An antibody Fv against a bacterial carboxymuconolactone decarboxylase-like protein

The target, a carboxymuconolactone decarboxylase-like domain-containing protein or one domain of it, had this sequence: MGEQTALNQKRMELLKKFRSAAPDFMAAEFGVLQKVYSEGALAVKVKRLMSLAIALRAGCINCILSQTQYALDAGATREEILETIEVVVAMSGTTGIAESLRVIEYLDEQGKL

The starting antibody variable domains were: VH: DVQLQESGPSLVKPSQTLSLTCSVTGDFITIDNLSWIRKFPGNRLEYMGYVFDDGGRNYNPSLKSRISITRDTSKNQYYLDLNSVTTEDTATYYCANLLYGYWGQGTLVTVSA VL: DIVLTQSPATLSVTPGNSVSLSCRASQSEEFLFHWYQQKSHESPRLLIKADTQRVSGIPSRFSGSGSGTDFTLSINSVETEDFGMYFCQQQSPSRSTFGGGTKLEIK

The site was mostly helical, including Arg11, Met12, Lys16, Arg19, Phe30, Gln34, Lys35, Tyr70 and Asp73, with a loop from Tyr37 to Glu39. Target residues carry no prefix, while H: and L: mark the binder's heavy and light chains, each numbered sequentially. All structures and binding outcomes here were computed, and none was measured. Each trial was built on, and compared with, the best design so far, called the working design.

The first trial put phenylalanine in place of L:Pro93, which lay against Phe30 and Leu33 from CDR-L3. The edit was predicted to be neutral and was not kept. The ring also reached Tyr70, but H:Tyr50 lost its hydrogen bond to the Gln34 backbone and L:Gln91 left Phe30, perhaps cancelling the gain.

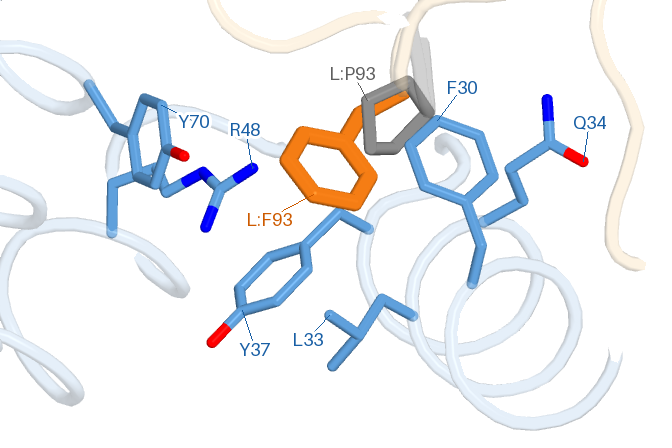
Phenylalanine in place of L:Pro93 near Phe30, Leu33 and Tyr70, with the old side chain gray, the new one orange and target residues blue. In every panel, a dashed line is a polar contact in that particular model; some don't hold up in repeat predictions, and the text doesn't count them.

Next came alanine in place of L:Leu32, a CDR-L1 residue resting on Arg19 and Phe30. This ranked worse and was dropped. No reliable pose emerged, though a methyl group would probably cover less of that surface than leucine.

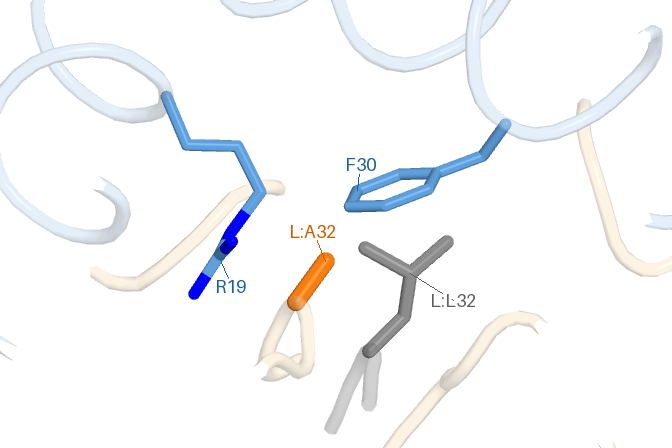
Alanine in place of L:Leu32, near Arg19 and Phe30.

The third trial paired serine in place of H:Tyr50, the CDR-H2 partner of the Gln34 backbone, with isoleucine in place of L:Ser28, which grazed Met12. The pair was predicted to be harmless but no improvement, and was set aside. The isoleucine settled against Met12 and H:Asn58 against Ser38, while the serine found no steady partner and H:Asp54 lost its salt bridge to Lys35. Gains and losses may have balanced.

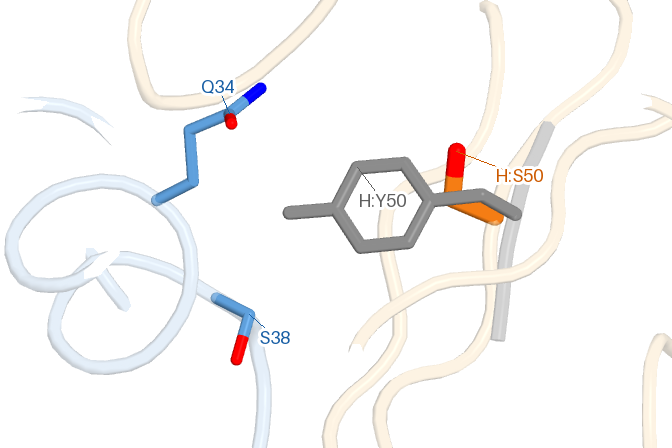
Serine in place of H:Tyr50, near Gln34 and Ser38.

Three edits followed together: methionine in place of H:Asn33, which skimmed Gln34; lysine in place of H:Asp54, which paired with Lys35; and phenylalanine in place of L:Ser94, at the edge of Tyr37. The combination was expected to reduce affinity and was discarded. Its pose was uncertain. Repulsion between the new lysine and Lys35 was plausible, but so was crowding by the other edits.

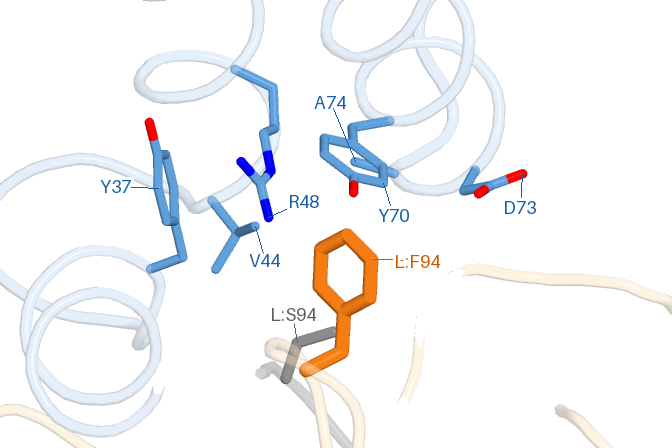
Phenylalanine in place of L:Ser94, near Tyr37, Tyr70 and Asp73.

The fifth trial set tyrosine in place of H:Gly56, just touching Ser38 and Glu39, and lysine in place of L:Ser28, beside Met12. The variant ranked worse and went no further. Without a dependable pose the cause stayed open, although glycine allows backbone shapes that tyrosine disfavors.

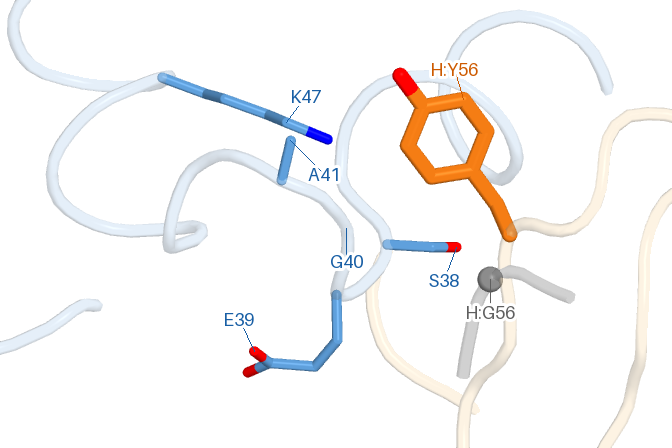
Tyrosine in place of H:Gly56, near Ser38 and Glu39.

Aspartate was then tried in place of L:Glu30, which formed a salt bridge with Arg11, lay against Leu15 and Tyr70, and hydrogen-bonded to Tyr70. This edit was expected to enhance affinity greatly and entered the working design. Aspartate kept those contacts, added Met12 and bonded to Arg19 through its backbone. Elsewhere, L:Ser28 closed on Met12, and H:Asn58 met Ser38 and bonded to the Tyr37 backbone. Carrying the same charge on a shorter side chain probably let the binder sit closer.

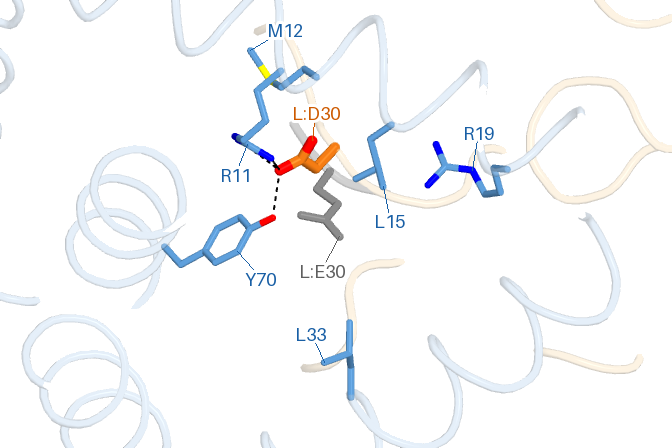
Aspartate in place of L:Glu30, near Arg11, Met12, Leu15, Arg19 and Tyr70.

The seventh trial placed asparagine in place of L:Leu32, still lying on Arg19 and Phe30. It was predicted to be deleterious, so leucine stayed. Asparagine hydrogen-bonded to Arg19, and H:Asn33 to Gln34, but the packing was gone. As the alanine result had suggested, this spot seemed to need nonpolar bulk.

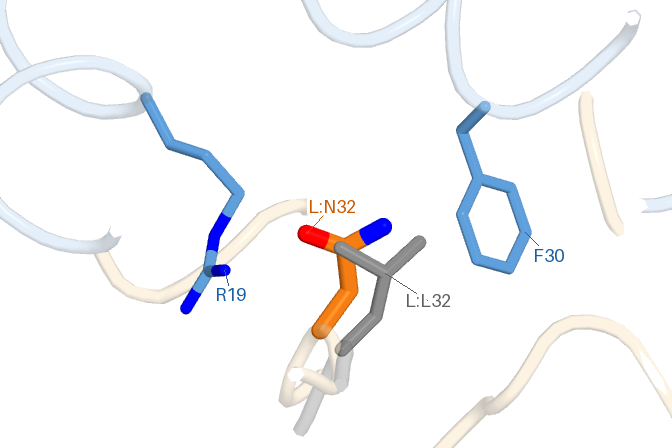
Asparagine in place of L:Leu32, near Arg19 and Phe30.

The next trial combined histidine in place of H:Phe52, which covered Gln34, Lys35 and Ser38; serine in place of H:Asp54, the salt-bridge partner of Lys35; and asparagine in place of L:Ser28, against Met12. The variant ranked far better and became the working design. Histidine and serine both lay against Lys35, and asparagine against Met12. H:Leu99 of CDR-H3 now reached Phe30, and L:Gln53 bonded to the Arg19 backbone. No single edit could be credited, but the Lys35 salt bridge appeared dispensable.

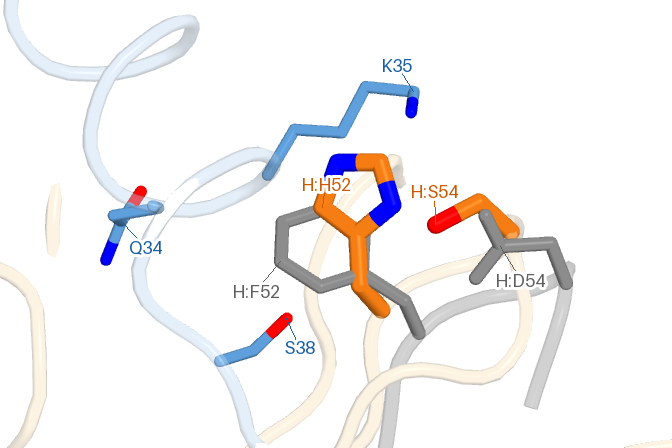
Histidine in place of H:Phe52 and serine in place of H:Asp54, near Gln34, Lys35 and Ser38.

The ninth trial introduced histidine in place of H:Asn33, at the fringe of Gln34, and glutamine in place of L:Glu29, whose negative charge lay near that of Asp73. Together they were predicted to be neutral, and neither was retained. Histidine packed against and hydrogen-bonded to Gln34, and glutamine bonded to Asp73. These favorable-looking contacts did not explain the lack of gain.

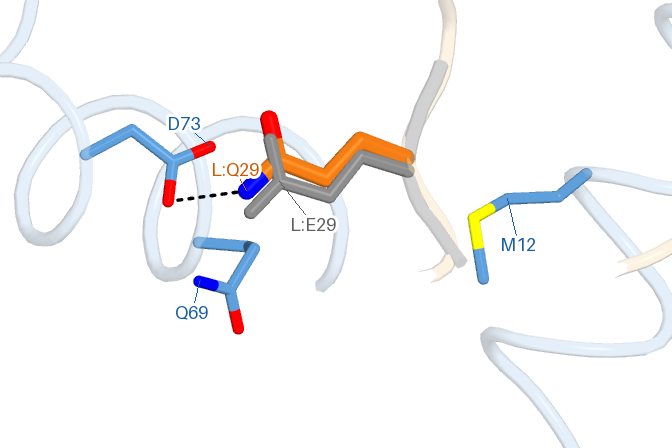
Glutamine in place of L:Glu29, near Met12, Gln69 and Asp73.

Asparagine was next put in place of L:Asp51 in CDR-L2, which had paired with Arg19 at the start but now only brushed it and Lys16. The edit was predicted to be very harmful and was rejected. Asparagine merely grazed Ser20. CDR-L1 gained hydrogen bonds to Lys16 and Arg19, but L:Asp30 left Met12, and L:Gln53 and L:Ser94 lost their bonds to the backbones of Arg19 and Tyr37. Since the shape hardly changed, the lost charge was the likely cause: electrostatic attraction can act without close contact.

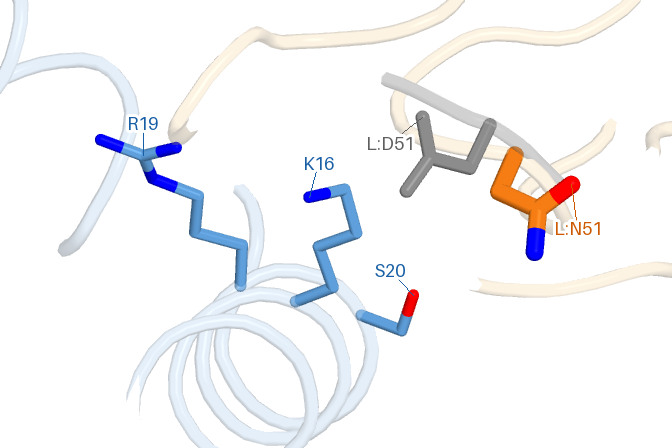
Asparagine in place of L:Asp51, near Lys16, Arg19 and Ser20.

The eleventh trial brought proline in place of H:Gly56, bordering Ser38 and Glu39; alanine in place of L:Leu32, on Arg19 and Phe30; and lysine in place of L:Ser94, which bonded to the Tyr37 backbone. The set ranked far worse and was abandoned. Alanine held Arg19 but lost Phe30, while proline and lysine made only glancing contacts. H:Asn58 also left Tyr37 and Ser38, and some new packing elsewhere apparently did not compensate. Alanine had ranked worse alone and probably contributed here.

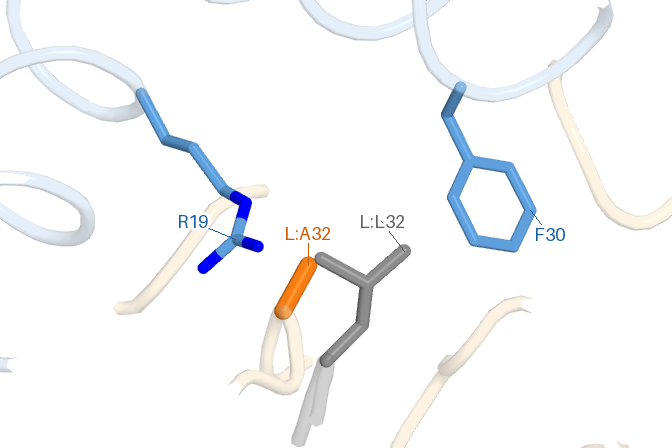
Alanine in place of L:Leu32, shown with Arg19 and Phe30.

Another trial joined serine in place of L:Phe31, lightly touching Arg19; arginine in place of L:Leu32, against Arg19 and Phe30; and glycine in place of L:Ser94, bonded to Tyr37. These were expected to reduce affinity sharply and were not kept. No trustworthy pose was found. An arginine facing Arg19 could have been repelled, but its effect was not isolated.

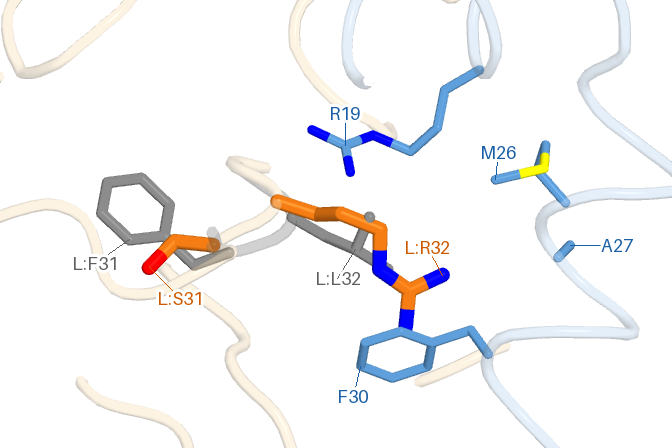
Arginine in place of L:Leu32 and serine in place of L:Phe31, laid onto the earlier design's pose near Arg19 and Phe30.

The thirteenth trial used lysine in place of H:Arg57, which shared a backbone-to-backbone hydrogen bond with Glu39, and isoleucine in place of L:Pro93, then touching Phe30, Leu33 and Gln34. The pair was predicted to be harmful and was dropped. Both new residues kept these contacts, and H:Asn33 bonded to Gln34, but L:Gln53 and L:Ser94 lost their bonds to the target backbone. Removing proline may have loosened CDR-L3, though the earlier phenylalanine had been tolerated, and the lysine could also have been responsible.

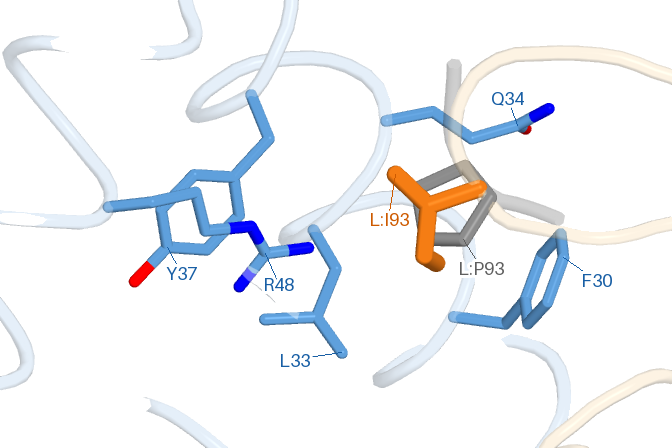
Isoleucine in place of L:Pro93, near Phe30, Leu33 and Gln34.

Serine was then tested in place of L:Glu29, the acid near Asp73. Predicted to be beneficial, it joined the working design. Serine only skimmed Met12. L:Asp30 exchanged its Met12 contact for a backbone bond to Arg19, and L:Gln53 lost its bond to that residue. Relief of repulsion probably helped, but glutamine had also removed the charge without a gain, so small size may have mattered, or the accompanying histidine may have masked a benefit.

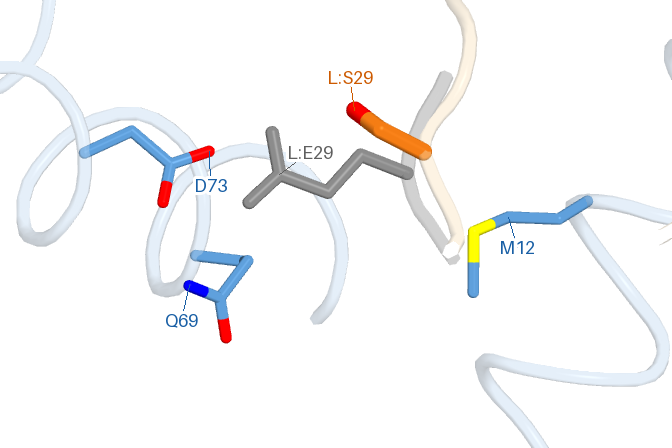
Serine in place of L:Glu29, near Met12, Gln69 and Asp73.

The fifteenth trial put valine in place of H:Asn33, in slight contact with Gln34, and leucine in place of L:Ser92, in slight contact with Phe30. The pair was predicted to be helpful and was carried forward. Valine packed against Gln34, as did L:Pro93, while leucine remained peripheral to Phe30. A snugger fit around Gln34 was a plausible reason, though neither edit was tested alone.

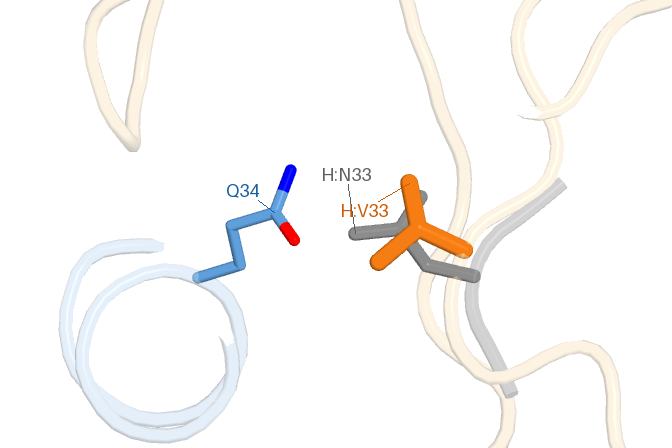
Valine in place of H:Asn33, beside Gln34.

That variant was the best overall, ranking far better than the start, with a confidently predicted interface. It had gained H:Val33, H:His52, H:Ser54, L:Asn28, L:Ser29, L:Asp30 and L:Leu92, giving these sequences: VH: DVQLQESGPSLVKPSQTLSLTCSVTGDFITIDVLSWIRKFPGNRLEYMGYVHDSGGRNYNPSLKSRISITRDTSKNQYYLDLNSVTTEDTATYYCANLLYGYWGQGTLVTVSA VL: DIVLTQSPATLSVTPGNSVSLSCRASQNSDFLFHWYQQKSHESPRLLIKADTQRVSGIPSRFSGSGSGTDFTLSINSVETEDFGMYFCQQQLPSRSTFGGGTKLEIK

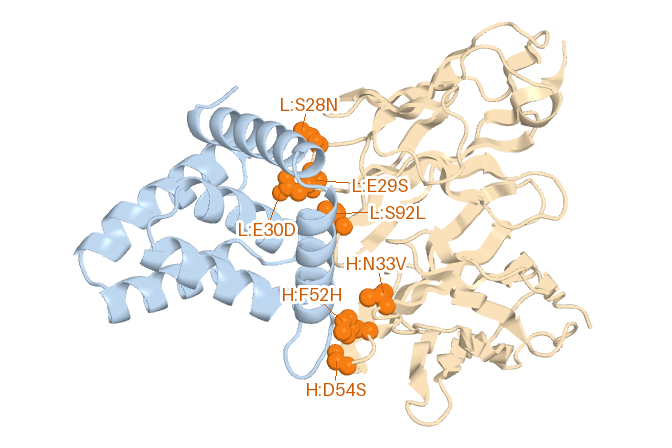
The final complex, with the target pale blue, the binder pale orange and side chains that differ from the start as orange spheres.

The predictions favored acids facing the target's basic residues: a short aspartate at L:30 for Arg11 and Tyr70, and aspartate at L:51, which finally paired with Lys16. Near Asp73 they preferred a small, uncharged residue at L:29. Around Phe30 they favored nonpolar packing, above all from L:Leu32, supported by L:Pro93 and H:Leu99. Valine at H:33 beside Gln34, histidine and serine at H:52 and H:54 against Lys35, and asparagine at L:28 by Met12 were favored only in combinations. H:Tyr50, H:Arg57, H:Asn58 and L:Ser94 held the target backbone between Gln34 and Glu39. The predictions argued most clearly against neutralizing L:Asp51 or making L:Leu32 small or polar, and less directly against replacing H:Gly56 or L:Ser94. Extra hydrogen bonds alone did not reliably improve a design's ranking.